Shaping a nanobody against a cyanobacterial DUF6883 protein

Let's begin with an arginine. It sits on a β-strand of our target, a DUF6883 domain-containing protein from Cyanophyceae, and the CDR3 loop of our starting nanobody runs alongside it, making hydrogen bonds and laying a tyrosine against it.

Here is the target: MKLPYGDQADVKQITDKLQTYSLSLTHPNGKHKARLFRAKLGITINNQDFLITKLREVAAHYKNFELTNSDQYGERYVAVFPMTTTVGTAQILSAWIIRPGETYPRLTSVYPIRN

And here is the starting binder: QVQLVESGGGLVQPGGSLRLSCAASGSTFSDKYMGWYRQAPGKQRELVAHIDSDGNTYYADSVKGRFTISRDNAKNTVYLQMNSLKPEDTAVYYCNELIYPGGGDFDPETIYVLSWGQGTQVTVSS

The two are predicted to dock like this:
Amino acid sequence: MKLPYGDQADVKQITDKLQTYSLSLTHPNGKHKARLFRAKLGITINNQDFLITKLREVAAHYKNFELTNSDQYGERYVAVFPMTTTVGTAQILSAWIIRPGETYPRLTSVYPIRN
Amino acid sequence: QVQLVESGGGLVQPGGSLRLSCAASGSTFSDKYMGWYRQAPGKQRELVAHIDSDGNTYYADSVKGRFTISRDNAKNTVYLQMNSLKPEDTAVYYCNELIYPGGGDFDPETIYVLSWGQGTQVTVSS
């Protein structure tokens, strides 16, 4: 399925999540994702625009999202998509939430996964 | 794809104990957690417990002190030891593979259930 309201994903929210978490080498839990992005794809905060652009495209247009679970905090969606850079190729897991009463998705996590 | 097979459910009297097992097979993601949800008749599925690859655990308040989650990495199996069972523990118990990107803080918005087992019935009744 497509991500509900995917064309409404906010670029500032995505950027903030990457900078404070998924690409942060100092975040206690996000640093593991940041290290994977650097090692597998050469993506860091310094060149994150490639990832931001891809995430906006995926949010708006990707057709293989899965609703994984729903509860009082909202509906969770996951998409796995390929990404290639000059460093390599990886499958990327992106995790999103749509909170009750909101009409846009929020990125909660993104990272390269093992094959 | 991960496949999850639960066992160990059954009928038990209040105050009794059961041990659930969940055998996992297939490929896994490196940051995966294993866990248990339950669903009582007419209710939503609720998280019971989860465990990460380092052995860190989480328990719902309703089961804390009575239930213990554990993992045997050699057998790729997760267990739920349920002690001091109460009638309100009656439910179908589902083994899960999940991700929890929040790490040290339990943020319920960041729990993503990647796979569900078929469930095993636990009934607590005299």
């Amino acid at each position: 399925m497509k991500l509900p309201y995917g064309d409404q994903a906010d670029v500032k929210q995505i950027t903030d999540k990457l900078q404070t978490y998924s690409l942060s080498l100092t975040h206690p839990n996000g640093k593991h994702k940041a290290r994977l992005f650097r090692a597998k794809l050469g993506i860091t905060i310094n060149n994150q625009d490639f990832l931001i652009t891809k995430l906006r495209e995926v949010a708006a247009h990707y057709k293989n999202f899965e609703l994984t679970n729903s509860d009082q905090y909202g509906e969770r969606y996951v998409a796995v998509f390929p990404m290639t850079t000059t460093v390599g190729t990886a499958q990327i897991l992106s995790a999103w939430i749509i909170r009750p009463g909101e009409t846009y998705p929020r990125l909660t996590s993104v990272y390269p996964i093992r094959n | 794809q991960v496949q999850l097979v639960e066992s160990g459910g059954g009928l038990v009297q209040p105050g009794g104990s059961l041990r659930l097992s969940c055998a996992a097979s297939g490929s896994t993601f490196s940051d995966k957690y294993m866990g248990w949800y339950r669903q009582a008749p007419g209710k939503q599925r609720e998280l019971v417990a989860h465990i990460d690859s380092d052995g860190n655990t989480y328990y719902a308040d309703s089961v804390k002190g009575r239930f213990t989650i554990s993992r045997d990495n050699a057998k790729n199996t997760v267990y739920l030891q349920m002690n001091s069972l109460k009638p309100e523990d009656t439910a179908v118990y589902y083994c899960n593979e999940l991700i929890y990107p929040g790490g040290g803080d339990f943020d319920p918005e960041t729990i993503y259930v990647l796979s569900w087992g078929q469930g095993t019935q636990v009934t607590v009744s005299s």

Numbering is sequential along each chain, with no antibody scheme, which makes our arginine the target's Arg76. Every structure and every effect on binding here is a computed judgement, and nothing is measured. Each candidate is built on the best design so far and compared with it.

1. With G104R+P108T+E109I introduced, predicted affinity falls. In the starting binder, Pro108 and Glu109 rest on the target's Tyr73 and bond to its Arg76 through their backbones, and Glu109 pairs with the target's Arg99. Isoleucine cannot make that salt bridge, and the binder's Gly104, which only grazes target Asn29, becomes bulky and positive. The candidate finds no reliable placement, so any chemical explanation is an inference.

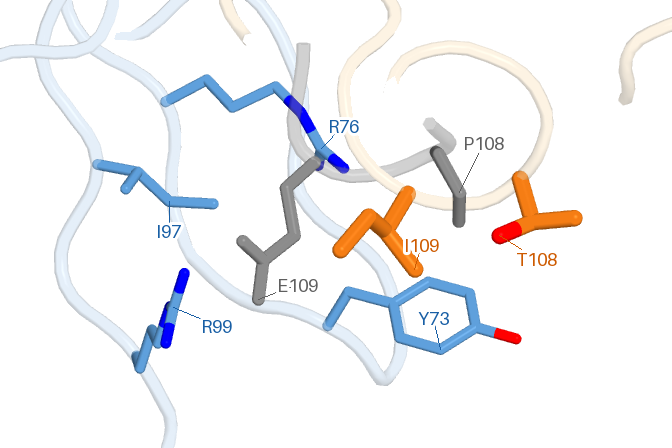
E109I and P108T near target Tyr73, Arg76 and Arg99, with old side chains gray, new ones orange and target residues blue. Here and below, any dashes link polar atoms that lie close in one sampled model; the text goes by what most predictions agree on, which may be fewer bonds.

2. If K32P+D52N+E109D is made, binding is likely to be much poorer. The binder's Lys32 and Asp52 have no lasting contacts to lose. Aspartate at 109 keeps the charge but may be too short for the target's Arg99, though a proline distorting CDR1 is also plausible. The model cannot place this candidate with confidence.

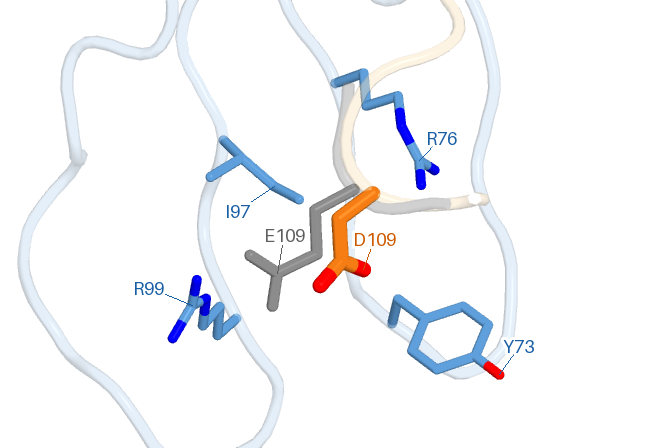
E109D beside target Tyr73, Arg76, Ile97 and Arg99.

3. P101S+I111Y+Y112L likely gives a poorer binder than the starting design. The binder's Tyr112 lies against target Arg76, Val78 and Ala95, and hydrogen-bonds to Thr108 and the backbone of Trp96. Leucine offers neither ring nor hydroxyl. The binder's Pro101 and Ile111 also touch the target, and with no trustworthy complex we cannot divide the blame.

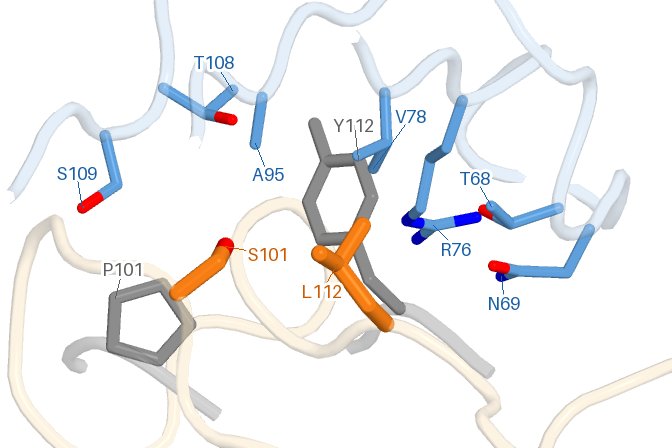
Y112L and P101S among target Arg76, Val78, Ala95 and Ser109.

4. Applied to this binder, P108L+Y112D is predicted to be highly detrimental. Aspartate puts a small, charged group where the ring covers a partly hydrophobic surface, and leucine removes the proline that probably steadies the loop beside target Tyr73. No dependable binding geometry emerges.

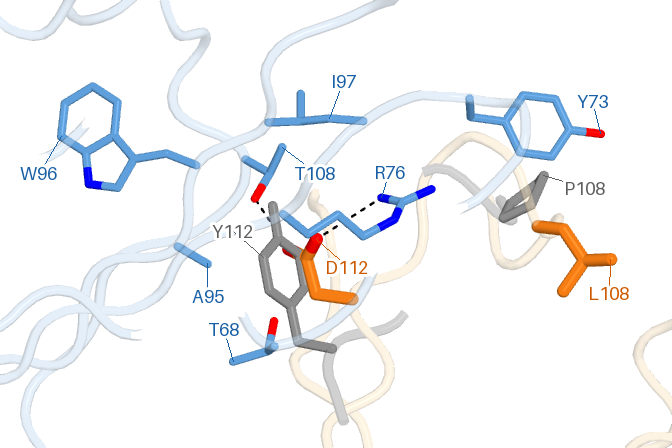
Y112D and P108L near target Tyr73, Arg76 and Ala95.

5. With Y112H+V113L introduced, computed affinity drops sharply. Histidine keeps a ring, but a smaller, more polar one, and leucine enlarges the valine that sits against target Asn69. The placement is again uncertain, which hints that an aromatic ring alone may not suffice at binder position 112.

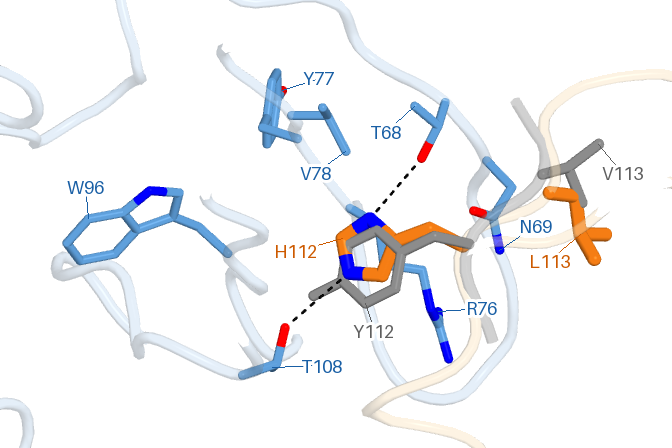
Y112H and V113L near target Asn69, Arg76 and Val78.

6. If I111N+Y112R is made, binding is likely to be far weaker. The binder's Ile111 bonds to target Asn69 and Arg76 through its backbone, which asparagine could in principle still do. Arginine at 112, however, would replace the ring with a positive charge beside the target's Arg76. That is a reasonable suspect, with no convincing complex to confirm it.

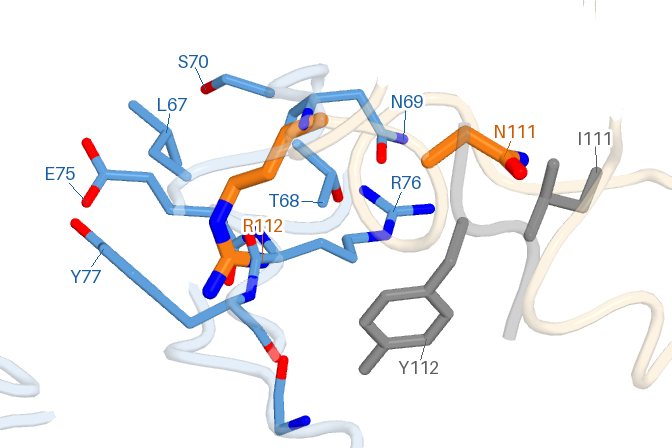
Y112R and I111N, overlaid on the earlier design's pose, near target Asn69 and Arg76.

7. I99F+P101L+P108E probably makes a weaker binder than the best design so far. The binder's Ile99 touches target Leu93, Pro101 meets Tyr21 and Ser109, and Pro108 rests on Tyr73. Enlarging the first two side chains while removing both prolines could crowd the interface or loosen the loop. The model settles on no clear arrangement.

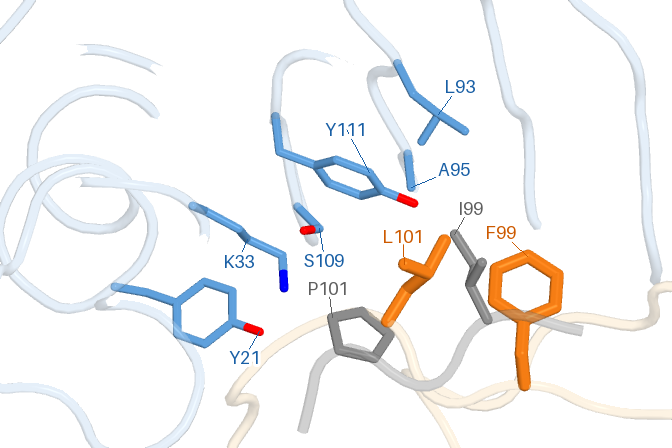
P101L and I99F near target Tyr21, Leu93 and Ser109.

8. Applied to this binder, P101D+T110H is predicted to be beneficial. Where proline offers a backbone bond to target Tyr21 and packing on Ser109, Asp101 packs against and hydrogen-bonds to both, and adds a salt bridge to Lys33. The binder's Thr110 only brushes target Arg76, whereas His110 settles against the target's Thr108. Both gains could contribute, and they apparently outweigh the binder's Glu109 slipping off target Tyr73. We carry both swaps forward.

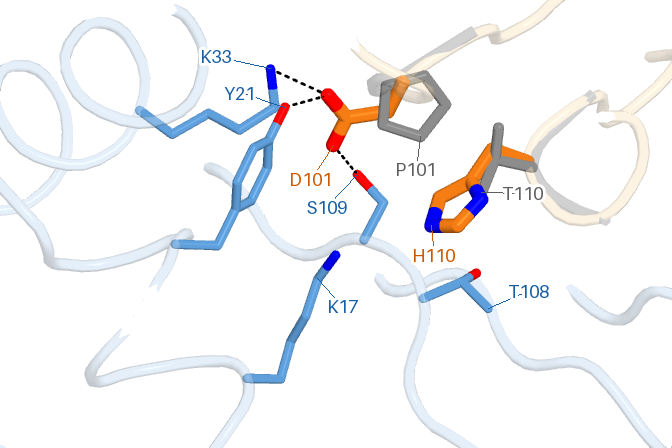
P101D and T110H with target Lys17, Tyr21, Lys33, Thr108 and Ser109.

9. With D52N+D54V+Y100G introduced, modelled affinity declines. None of these binder positions holds a steady contact before or after, and His110 even gains a hydrogen bond to target Lys17. The contacts do not explain the loss.

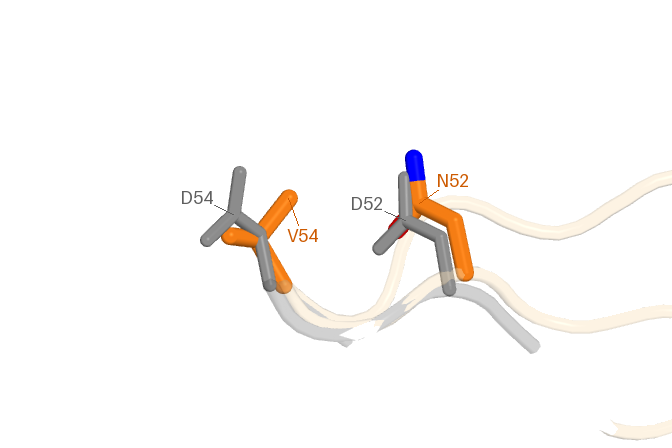
D52N and D54V, with no target residue close enough to draw.

10. If D54V+Y100G is made, binding is again likely to be poorer. These positions, previously without stable contacts, now just skim the target, Val54 at His32 and Gly100 at Tyr111, while the binder's Ile99 gains packing on target Val78. The cause stays unclear, but the loss evidently does not require D52N.

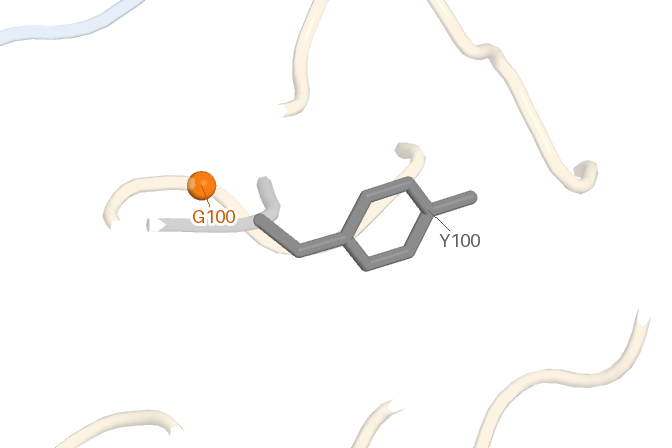
Y100G, with no target residue within drawing range.

11. Y33Q+I99G+Y100G likely yields a far better binder than the best design so far. Binder position 33 makes no steady contact either way. Gly99 gives up isoleucine's packing on target Leu93, while Gly100 gains a backbone bond to Lys33. The whole binder shifts, and its framework Tyr37 now hydrogen-bonds to target Asn69 and Asp71. Some hydrogen bonds go: binder Asp101 to Tyr21, Ile111 to Asn69, and Tyr112 to Trp96. Perhaps adjacent glycines let the loop reseat itself, but Y100G also appears in the previous two candidates, so the credit belongs to the combination. All three swaps stay.

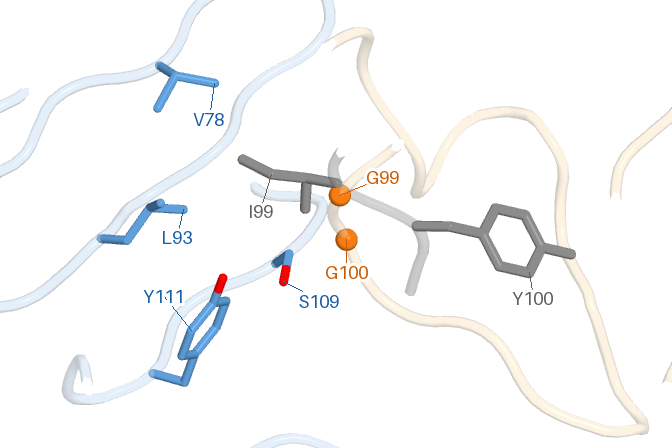
I99G and Y100G near target Val78, Leu93, Ser109 and Tyr111.

12. Applied to this new binder, G100N+D101K+P108Y is predicted to be very harmful. Its Asp101 now forms salt bridges with target Lys17 and Lys33, so lysine there would presumably turn attraction into repulsion. The other swaps alter binder residues whose backbones bond to target Lys33 and Arg76. No credible complex results.

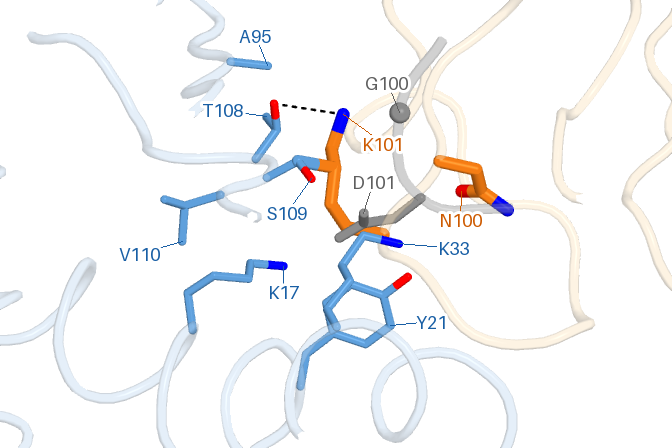
D101K and G100N near target Lys17, Tyr21 and Lys33.

13. With D101S+G103R+I111P introduced, expected affinity falls steeply. Serine drops the charge that pairs with the target's lysines, and arginine adds a positive one where the binder's Gly103 skims target Asn29. Proline may also distort the backbone that bonds to target Arg76. The placement is too uncertain to separate these effects.

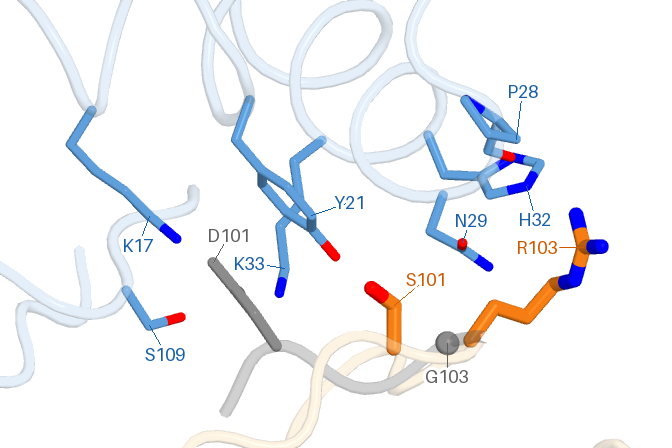
D101S and G103R, overlaid on the earlier design's pose, near target Lys17, Asn29 and Lys33.

14. If G100T+H110G is made, binding is likely to be much worse. The binder's Thr100 keeps the backbone bond to target Lys33, but Gly110 loses histidine's hydrogen bond to Lys17 and nearly all its contact with Thr108. Despite new contacts from the binder's Glu109 and Trp116, its Gly102, Asp105 and Tyr112 let go of target Tyr21, His27 and Arg76, respectively. The histidine may brace the loop, though threonine could also be straining it.

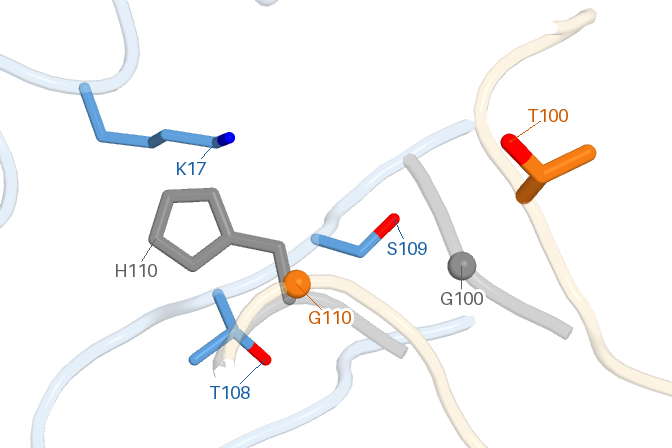
H110G and G100T with target Lys17, Thr108 and Ser109.

15. Y58L+G102I+D105M likely leaves a much poorer binder than the best design so far. Each swap costs a hydrogen bond: binder Tyr58 to target Tyr73, the Gly102 backbone to Tyr21, and Asp105 to His27. The greasy replacements make little or no contact. The binder's Tyr37 and Leu47 also lose their hold on target Asp71 and Gln72, and new bonds from its Gln44 and Trp116 apparently cannot compensate.

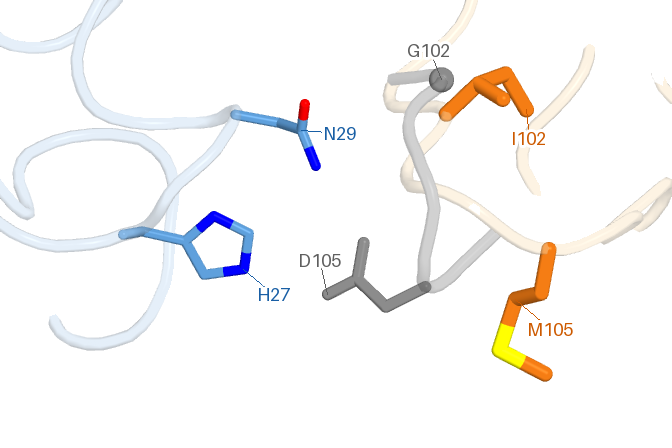
G102I and D105M near target His27 and Asn29.

16. Applied to this binder, E109V+Y112N is predicted to be strongly unfavorable. The binder's Val109 still packs against target Tyr73, Ile97 and Arg99, and adds a backbone bond to Arg76, but the salt bridge is gone. Its Asn112 reaches only Ala95, where tyrosine also covers Arg76, Val78 and Leu93. Hydrogen bonds to target Tyr21, His27 and Asn69 vanish too, suggesting that the loop loosens despite a little new packing elsewhere.

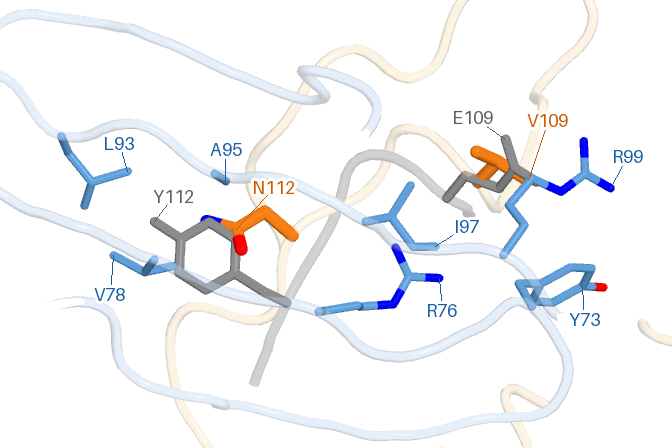
E109V and Y112N among target Tyr73, Arg76, Val78, Leu93, Ala95 and Arg99.

The best design overall is candidate 11, carrying Y33Q+I99G+Y100G+P101D+T110H. It is predicted to bind far better than the start, with a confidently modelled interface.

Here is its sequence: QVQLVESGGGLVQPGGSLRLSCAASGSTFSDKQMGWYRQAPGKQRELVAHIDSDGNTYYADSVKGRFTISRDNAKNTVYLQMNSLKPEDTAVYYCNELGGDGGGDFDPEHIYVLSWGQGTQVTVSS

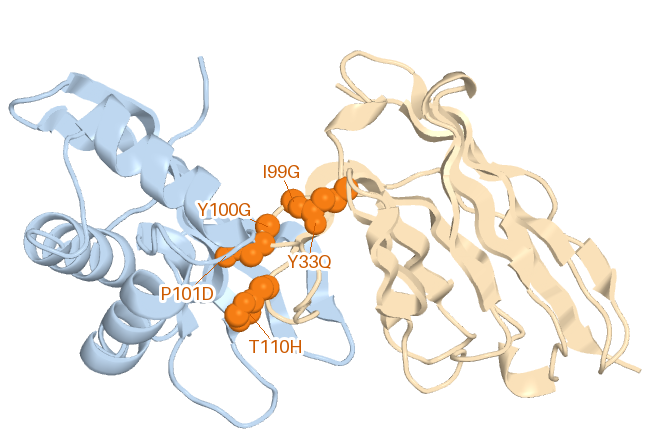
The whole final complex, with the target pale blue, the binder pale orange and side chains that differ from the start as orange spheres.

So what does this target want? The predictions favor a CDR3 with an acid at 101 for the target's Lys17 and Lys33, and a glutamate at 109 for its Arg99. They favor histidine at binder position 110, against target Lys17 and Thr108, and tyrosine at 112, covering Arg76, Val78, Leu93 and Ala95. The binder's Pro108, Ile111 and Val113 supply backbone bonds to target Arg76 and Asn69.

They also favor glycines at binder positions 99 and 100, in company with Gln33, and keeping Gly102 and Asp105 for target Tyr21 and His27. Outside CDR3, the binder's Tyr37, Gln44, Leu47 and Tyr58 hold the target's stretch from Asn69 to Tyr73.

Since every swap is tested alongside others, the warnings are inferences. The predictions argue against adding positive charge near the target's lysines and Arg76, removing or shortening the acids at 101 and 109, trading hydrogen-bonding residues for greasy ones, and giving up the tyrosine at 112.